A tryptophan on a β-strand marked the binding site on this target, a bacterial DUF4258 domain-containing protein. Small alanines and long basic side chains surrounded it, and an arginine-rich helix lay alongside.

Target sequence: MHSHRFDRPIRITAHARNRMIERGIDEILLQDLIETGEVRHKDDRRLWIAKCYPQRNDNLVCAAAALESALVIKTLMHHFSWEKKP

Starting antibody Fv: VH: QVQLVQSGAEVKKPGSSVKVSCKASGYNFLNYNIHWVRQAPGQGLEWIGWIMTLFGITEYNEKFKGKATITADESTNTAYMELSSLRSEDTAVYYCARLPDDDISDYWGQGTLVTVSS VL: DIQMTQSPSTLSASVGDRVTITCRSSQSIIDSLGYDFLEWYQQKPGKAPKLLIYKGSNLASGVPARFSGSGSGTEFTLTISSLQPDDFATYYCFQSLRDPFTFGQGTKVEVK

All structures and effects on binding described here came from a prediction model's assessment of the interface, and none was measured. Binder residues carry H: for the heavy chain or L: for the light chain and are numbered sequentially along each, while target residues have no prefix.

The first mutant, H:p.Ile104Pro, changed a CDR-H3 residue that had no lasting contact with the target. It was favored by the calculation and became the best design so far. The proline made no lasting contact either, so the contacts did not explain the gain, though a stiffer loop was one possibility.

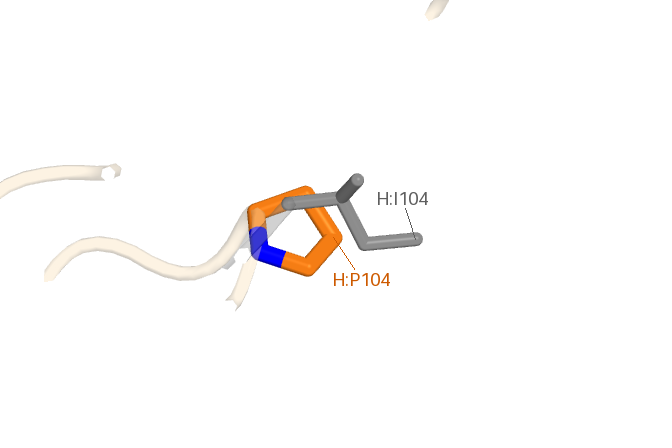
Close-up of H:p.Ile104Pro, with the old side chain gray and the new one orange; target residues, blue in close-ups, are too distant to appear here. Each close-up shows one of several predicted models, with close polar atoms joined by dashes; the text goes by what most predictions agree on, which may be fewer bonds.

H:p.Gly56Asp/L:p.Leu97Tyr replaced a CDR-H2 glycine that grazed Pro86 and a CDR-L3 leucine that rested against Asn18. Predicted affinity was far lower, and the pair was dropped. No reliable complex emerged. Either position may have lacked room for a larger residue.

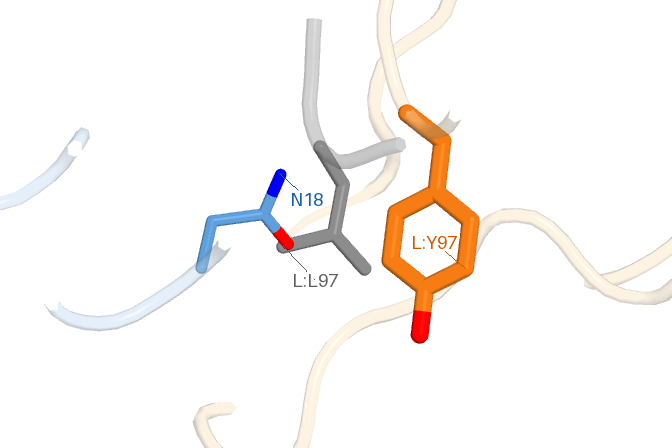
L:p.Leu97Tyr beside target Asn18.

H:p.Phe55Leu altered the CDR-H2 residue nestled among Arg46, Trp48, Ala64, Ala65 and Lys74. The calculation strongly disfavored it, so phenylalanine stayed. The binder could no longer be placed with confidence, suggesting that this pocket needed the size and flat face of a ring as well as hydrophobicity.

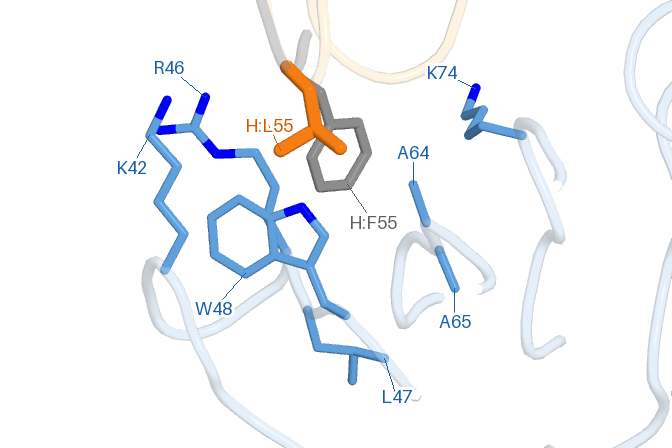
H:p.Phe55Leu among target Arg46, Trp48, Ala64, Ala65 and Lys74.

In H:p.Asn31Trp/H:p.Trp50Leu, the original CDR-H1 asparagine had hydrogen-bonded to Arg45, and the CDR-H2 tryptophan had lain against His15. The pair was predicted to be harmful and was not kept. H:Trp31 found no steady partner and H:Leu50 only brushed His15. H:Met52 and H:Glu59 picked up contacts with that histidine, while H:Glu59 lost its salt bridge to Arg23. Either the missing hydrogen bond or the reduced aromatic packing could have been responsible.

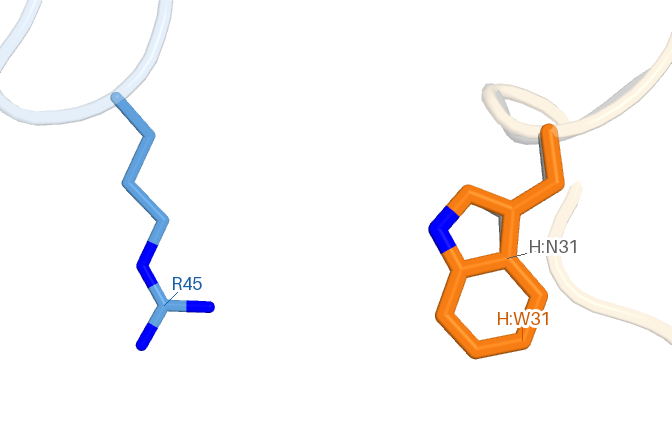
H:p.Asn31Trp beside target Arg45.

H:p.Phe55Val put a small branched side chain in place of the ring against Trp48 and its neighbors. Predicted affinity fell sharply, and the mutation was discarded. As with leucine, the model found no convincing arrangement, probably because valine left much of the pocket empty.

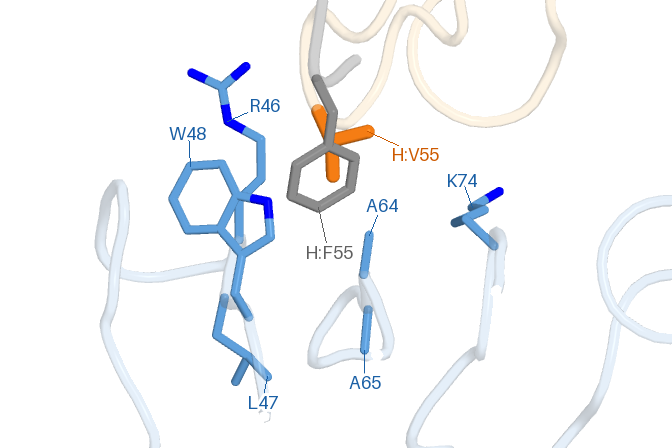
H:p.Phe55Val with target Arg46, Trp48, Ala64, Ala65 and Lys74.

L:p.Asp31Glu lengthened a CDR-L1 side chain that just reached Asn18. It was predicted to be harmless but no better, and aspartate remained. The glutamate skimmed Arg17 without forming a salt bridge, consistent with a peripheral position.

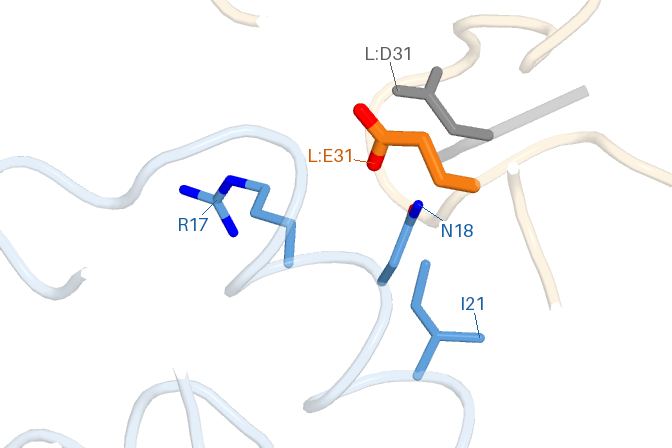
L:p.Asp31Glu near target Arg17, Asn18 and Ile21.

H:p.Leu54Lys changed a CDR-H2 residue that leaned on Arg46 and Lys74 and made a backbone hydrogen bond to Arg46. The mutant was disfavored by the calculation and set aside. Lysine preserved those contacts, and L:Leu97 even gained a backbone hydrogen bond to Arg19. The likely cost was a positive charge placed between two basic target residues.

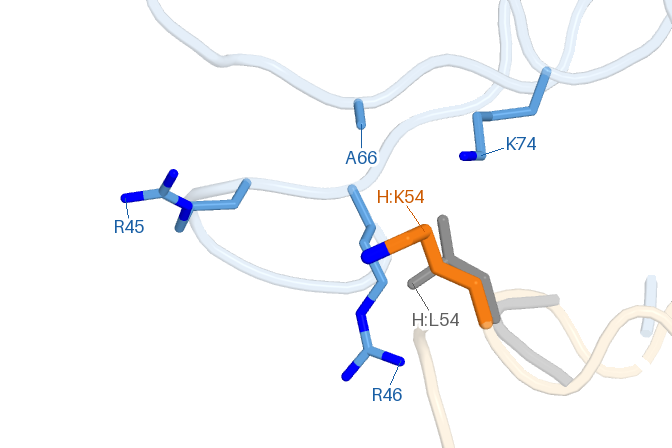
H:p.Leu54Lys with target Arg45, Arg46, Ala66 and Lys74.

H:p.Asn31Asp/L:p.Pro100Ser replaced the asparagine hydrogen-bonded to Arg45 and a CDR-L3 proline with no regular target partner. Predicted affinity was higher, and both mutations entered the best design so far. H:Asp31 formed a salt bridge with Arg45, although it also sat near the like-charged Glu68. L:Ser100 made no steady contact, and H:Glu59 lost its bridge to Arg23. The new charge pair was a plausible cause, but an effect of serine on loop shape could not be excluded.

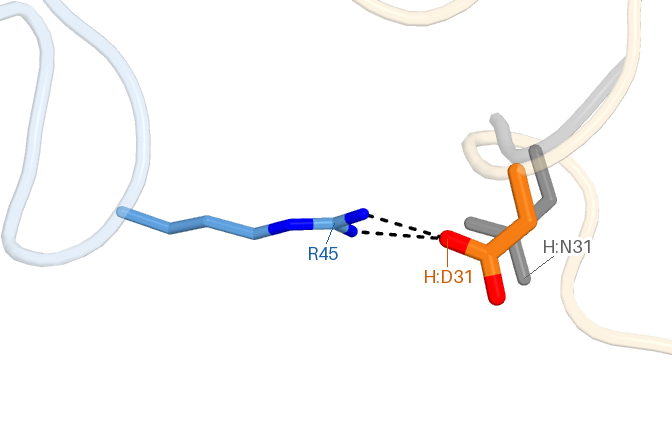
H:p.Asn31Asp beside target Arg45.

H:p.Glu59Trp/L:p.Arg98Asn exchanged a CDR-H2 glutamate salt-bridged to Arg19 and a CDR-L3 arginine in glancing contact with Glu22. The calculation disfavored the pair, and neither was retained. The tryptophan settled against His15 and the asparagine grazed Arg19, while L:Ser32 met Ile21 and L:Asp99 bridged to Arg23. These additions apparently failed to offset the extra bulk or the removal of two charges facing the helix.

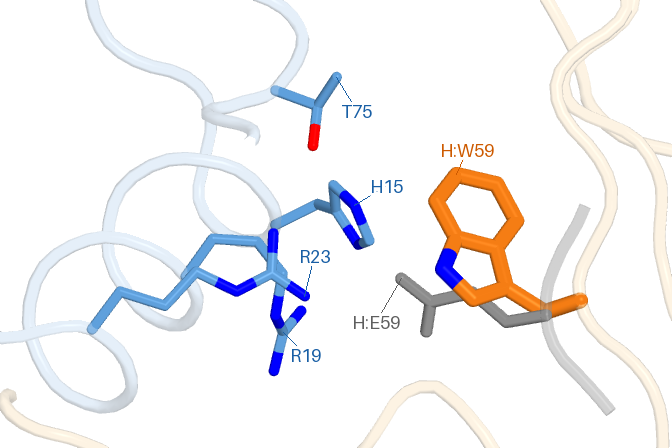
H:p.Glu59Trp with target His15, Arg19, Arg23 and Thr75.

H:p.Leu30Phe/H:p.Trp50Tyr altered a CDR-H1 leucine at the fringe of Arg45 and Arg46, along with the tryptophan against His15. It was predicted to be very harmful and was dropped. No dependable complex was available to interpret. A smaller ring may have supported His15 poorly, in line with the earlier mutant containing H:Leu50, but crowding by H:Phe30 was also possible.

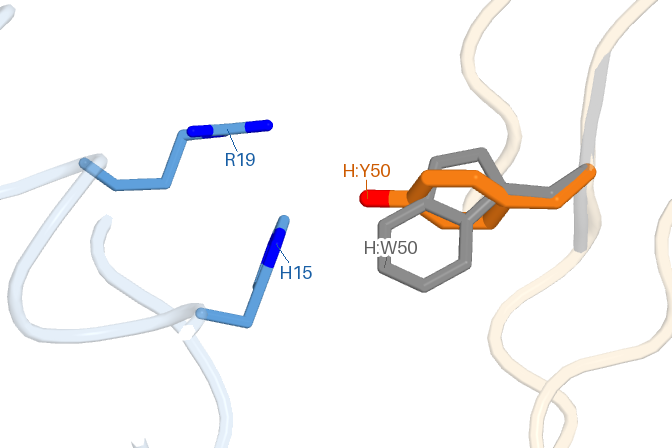
H:p.Trp50Tyr, laid onto the earlier design's pose, with target His15 and Arg19.

L:p.Asp99Ser removed a CDR-L3 carboxylate that paired with Arg19 but lay close to Glu22. Predicted affinity was essentially unchanged, and aspartate was kept. Serine made only faint contact with Arg19, so the lost attraction and the relieved repulsion may have canceled.

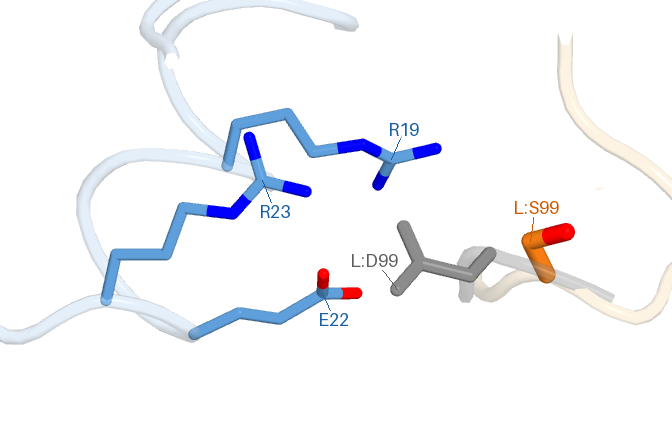
L:p.Asp99Ser near target Arg19, Glu22 and Arg23.

H:p.Leu54Met/L:p.Asp99Glu put longer side chains in place of the leucine against Arg46 and Lys74 and the aspartate paired with Arg19. The calculation strongly favored this mutant, which became the best design so far. Methionine kept the leucine's contacts and also reached Ala66. Glutamate, still near Glu22, held the salt bridge and added packing along Arg19. That arginine gained a backbone hydrogen bond with L:Leu97 and lost its bridge to H:Glu59. Extra reach probably improved the fit, though the two contributions could not be separated.

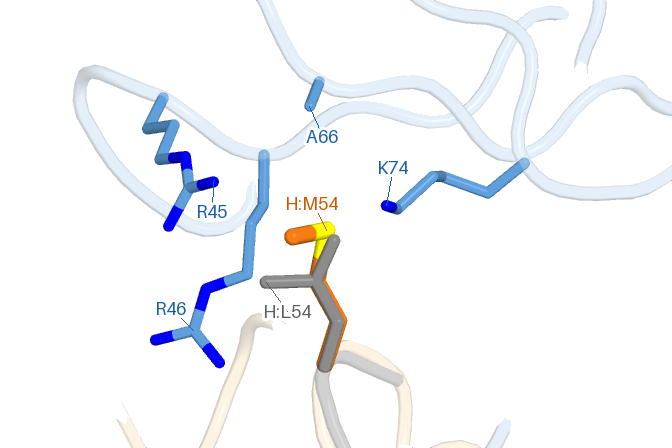
H:p.Leu54Met with target Arg45, Arg46, Ala66 and Lys74.

H:p.Phe55Val/L:p.Glu99Tyr replaced the ring in the Trp48 pocket and the new glutamate on Arg19. Predicted affinity was much lower, and both mutations were discarded. The model could not settle on a binding mode. Valine alone had done the same earlier, so little could be learned about the tyrosine.

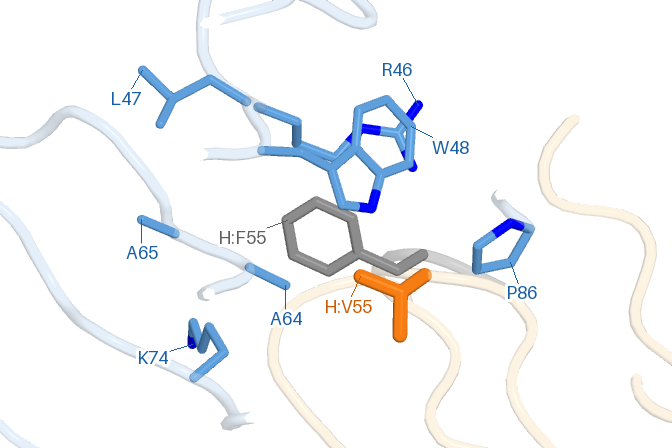
H:p.Phe55Val among target Arg46, Trp48, Ala64, Ala65, Lys74 and Pro86.

L:p.Asp31Leu/L:p.Leu97Thr changed the aspartate at the edge of Asn18 and the leucine that pressed on Asn18 and made a backbone hydrogen bond to Arg19. The calculation was indifferent, and the pair was not adopted. L:Leu31 had no stable contact, L:Thr97 only brushed Asn18, and L:Leu33 left Arg17. Compensation may have come from H:Met52 meeting His15, L:Tyr35 meeting Ala14 and H:Glu59 regaining its bridge to Arg19.

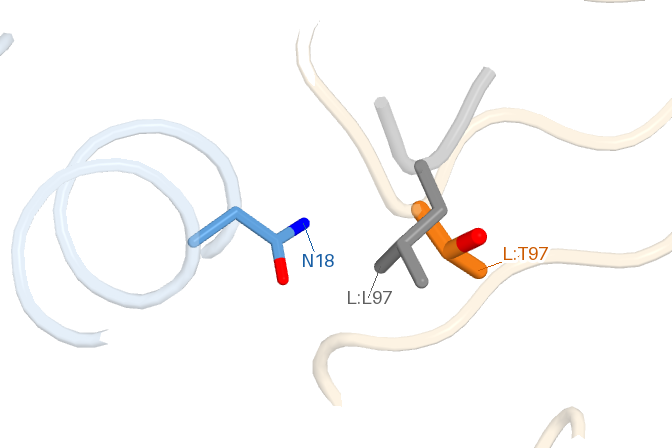
L:p.Leu97Thr beside target Asn18.

H:p.Asp31Tyr/L:p.Glu99Trp substituted aromatics for the acids paired with Arg45 and Arg19. The combination was strongly disfavored and was not carried forward. Tyrosine lightly touched Arg45, Glu68 and Lys74, and tryptophan made a backbone hydrogen bond to Glu22. The backbone bond of L:Leu97 moved from Arg19 to Asn18, and L:Leu33 lost Arg17. Since serine had been tolerated at L:99, bulk there or the loss of the Arg45 bridge seemed likelier causes than loss of the Arg19 bridge alone.

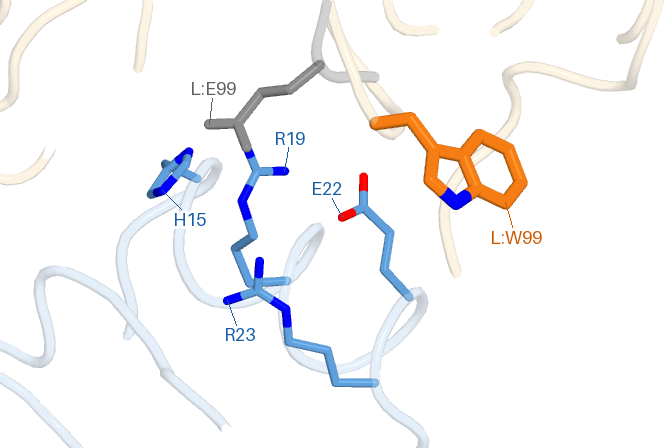
L:p.Glu99Trp with target His15, Arg19, Glu22 and Arg23.

L:p.Leu33Met changed a CDR-L1 residue lying against Arg17. Predicted affinity stayed about level, and leucine was retained. Methionine made the same contact, suggesting that either hydrophobic side chain could serve.

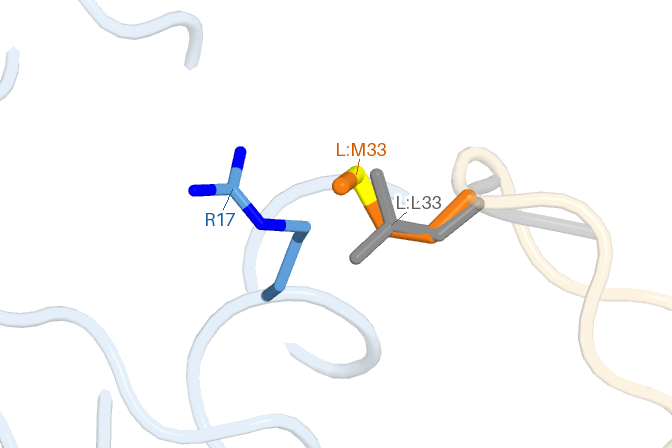
L:p.Leu33Met beside target Arg17.

H:p.Met54Phe/H:p.Ile57Pro replaced the methionine against Arg46, Ala66 and Lys74 and the CDR-H2 isoleucine resting on Met77. The pair was predicted to be severely harmful and was dropped. No trustworthy complex resulted. A rigid ring may not have fitted where methionine did, or proline may have distorted the loop carrying H:Phe55.

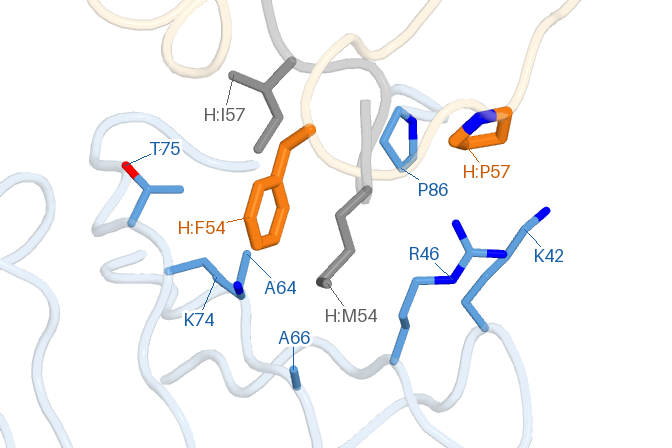
H:p.Met54Phe/H:p.Ile57Pro with target Arg46, Ala66, Lys74, Thr75 and Pro86.

The best design overall was H:p.Asn31Asp/H:p.Leu54Met/H:p.Ile104Pro/L:p.Asp99Glu/L:p.Pro100Ser. Its interface was modelled with confidence, and its predicted affinity was far higher than that of the starting Fv.

Final sequence: VH: QVQLVQSGAEVKKPGSSVKVSCKASGYNFLDYNIHWVRQAPGQGLEWIGWIMTMFGITEYNEKFKGKATITADESTNTAYMELSSLRSEDTAVYYCARLPDDDPSDYWGQGTLVTVSS VL: DIQMTQSPSTLSASVGDRVTITCRSSQSIIDSLGYDFLEWYQQKPGKAPKLLIYKGSNLASGVPARFSGSGSGTEFTLTISSLQPDDFATYYCFQSLRESFTFGQGTKVEVK

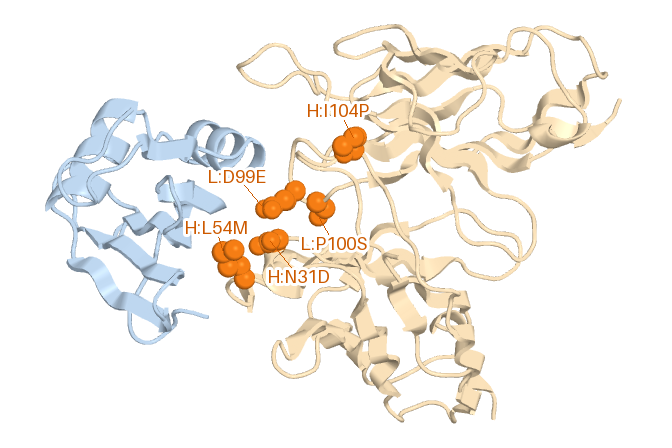
The whole final complex, with the target pale blue, the binder pale orange and side chains that differ from the start as orange spheres.

The predictions favored a binder anchored by CDR-H2 on the target's strands. The clearest requirement was phenylalanine at H:55, in the pocket formed by Arg46, Trp48, Ala64, Ala65 and Lys74. Beside it, the favored design had a flexible, uncharged methionine at H:54, with H:Met52 on Lys74 and Thr75 and H:Ile57 on Met77. H:Trp50 covered His15 on the helix, where L:Phe37, L:Leu33 and L:Leu97 supplied further packing, the latter two with some tolerance for change. Acids met the surrounding arginines: H:Asp31 at Arg45, the framework residue H:Glu74 at Arg46 and L:Glu99 at Arg19. Proline at H:104 was favored despite having no steady target contact.

The calculations argued directly against smaller aliphatic residues at H:55 and lysine at H:54. On the weaker evidence of paired mutations, they also discouraged shrinking H:Trp50, placing phenylalanine at H:54, aspartate at H:56 or proline at H:57, and introducing bulky aromatics at H:30, H:31, H:59, L:97 or L:99.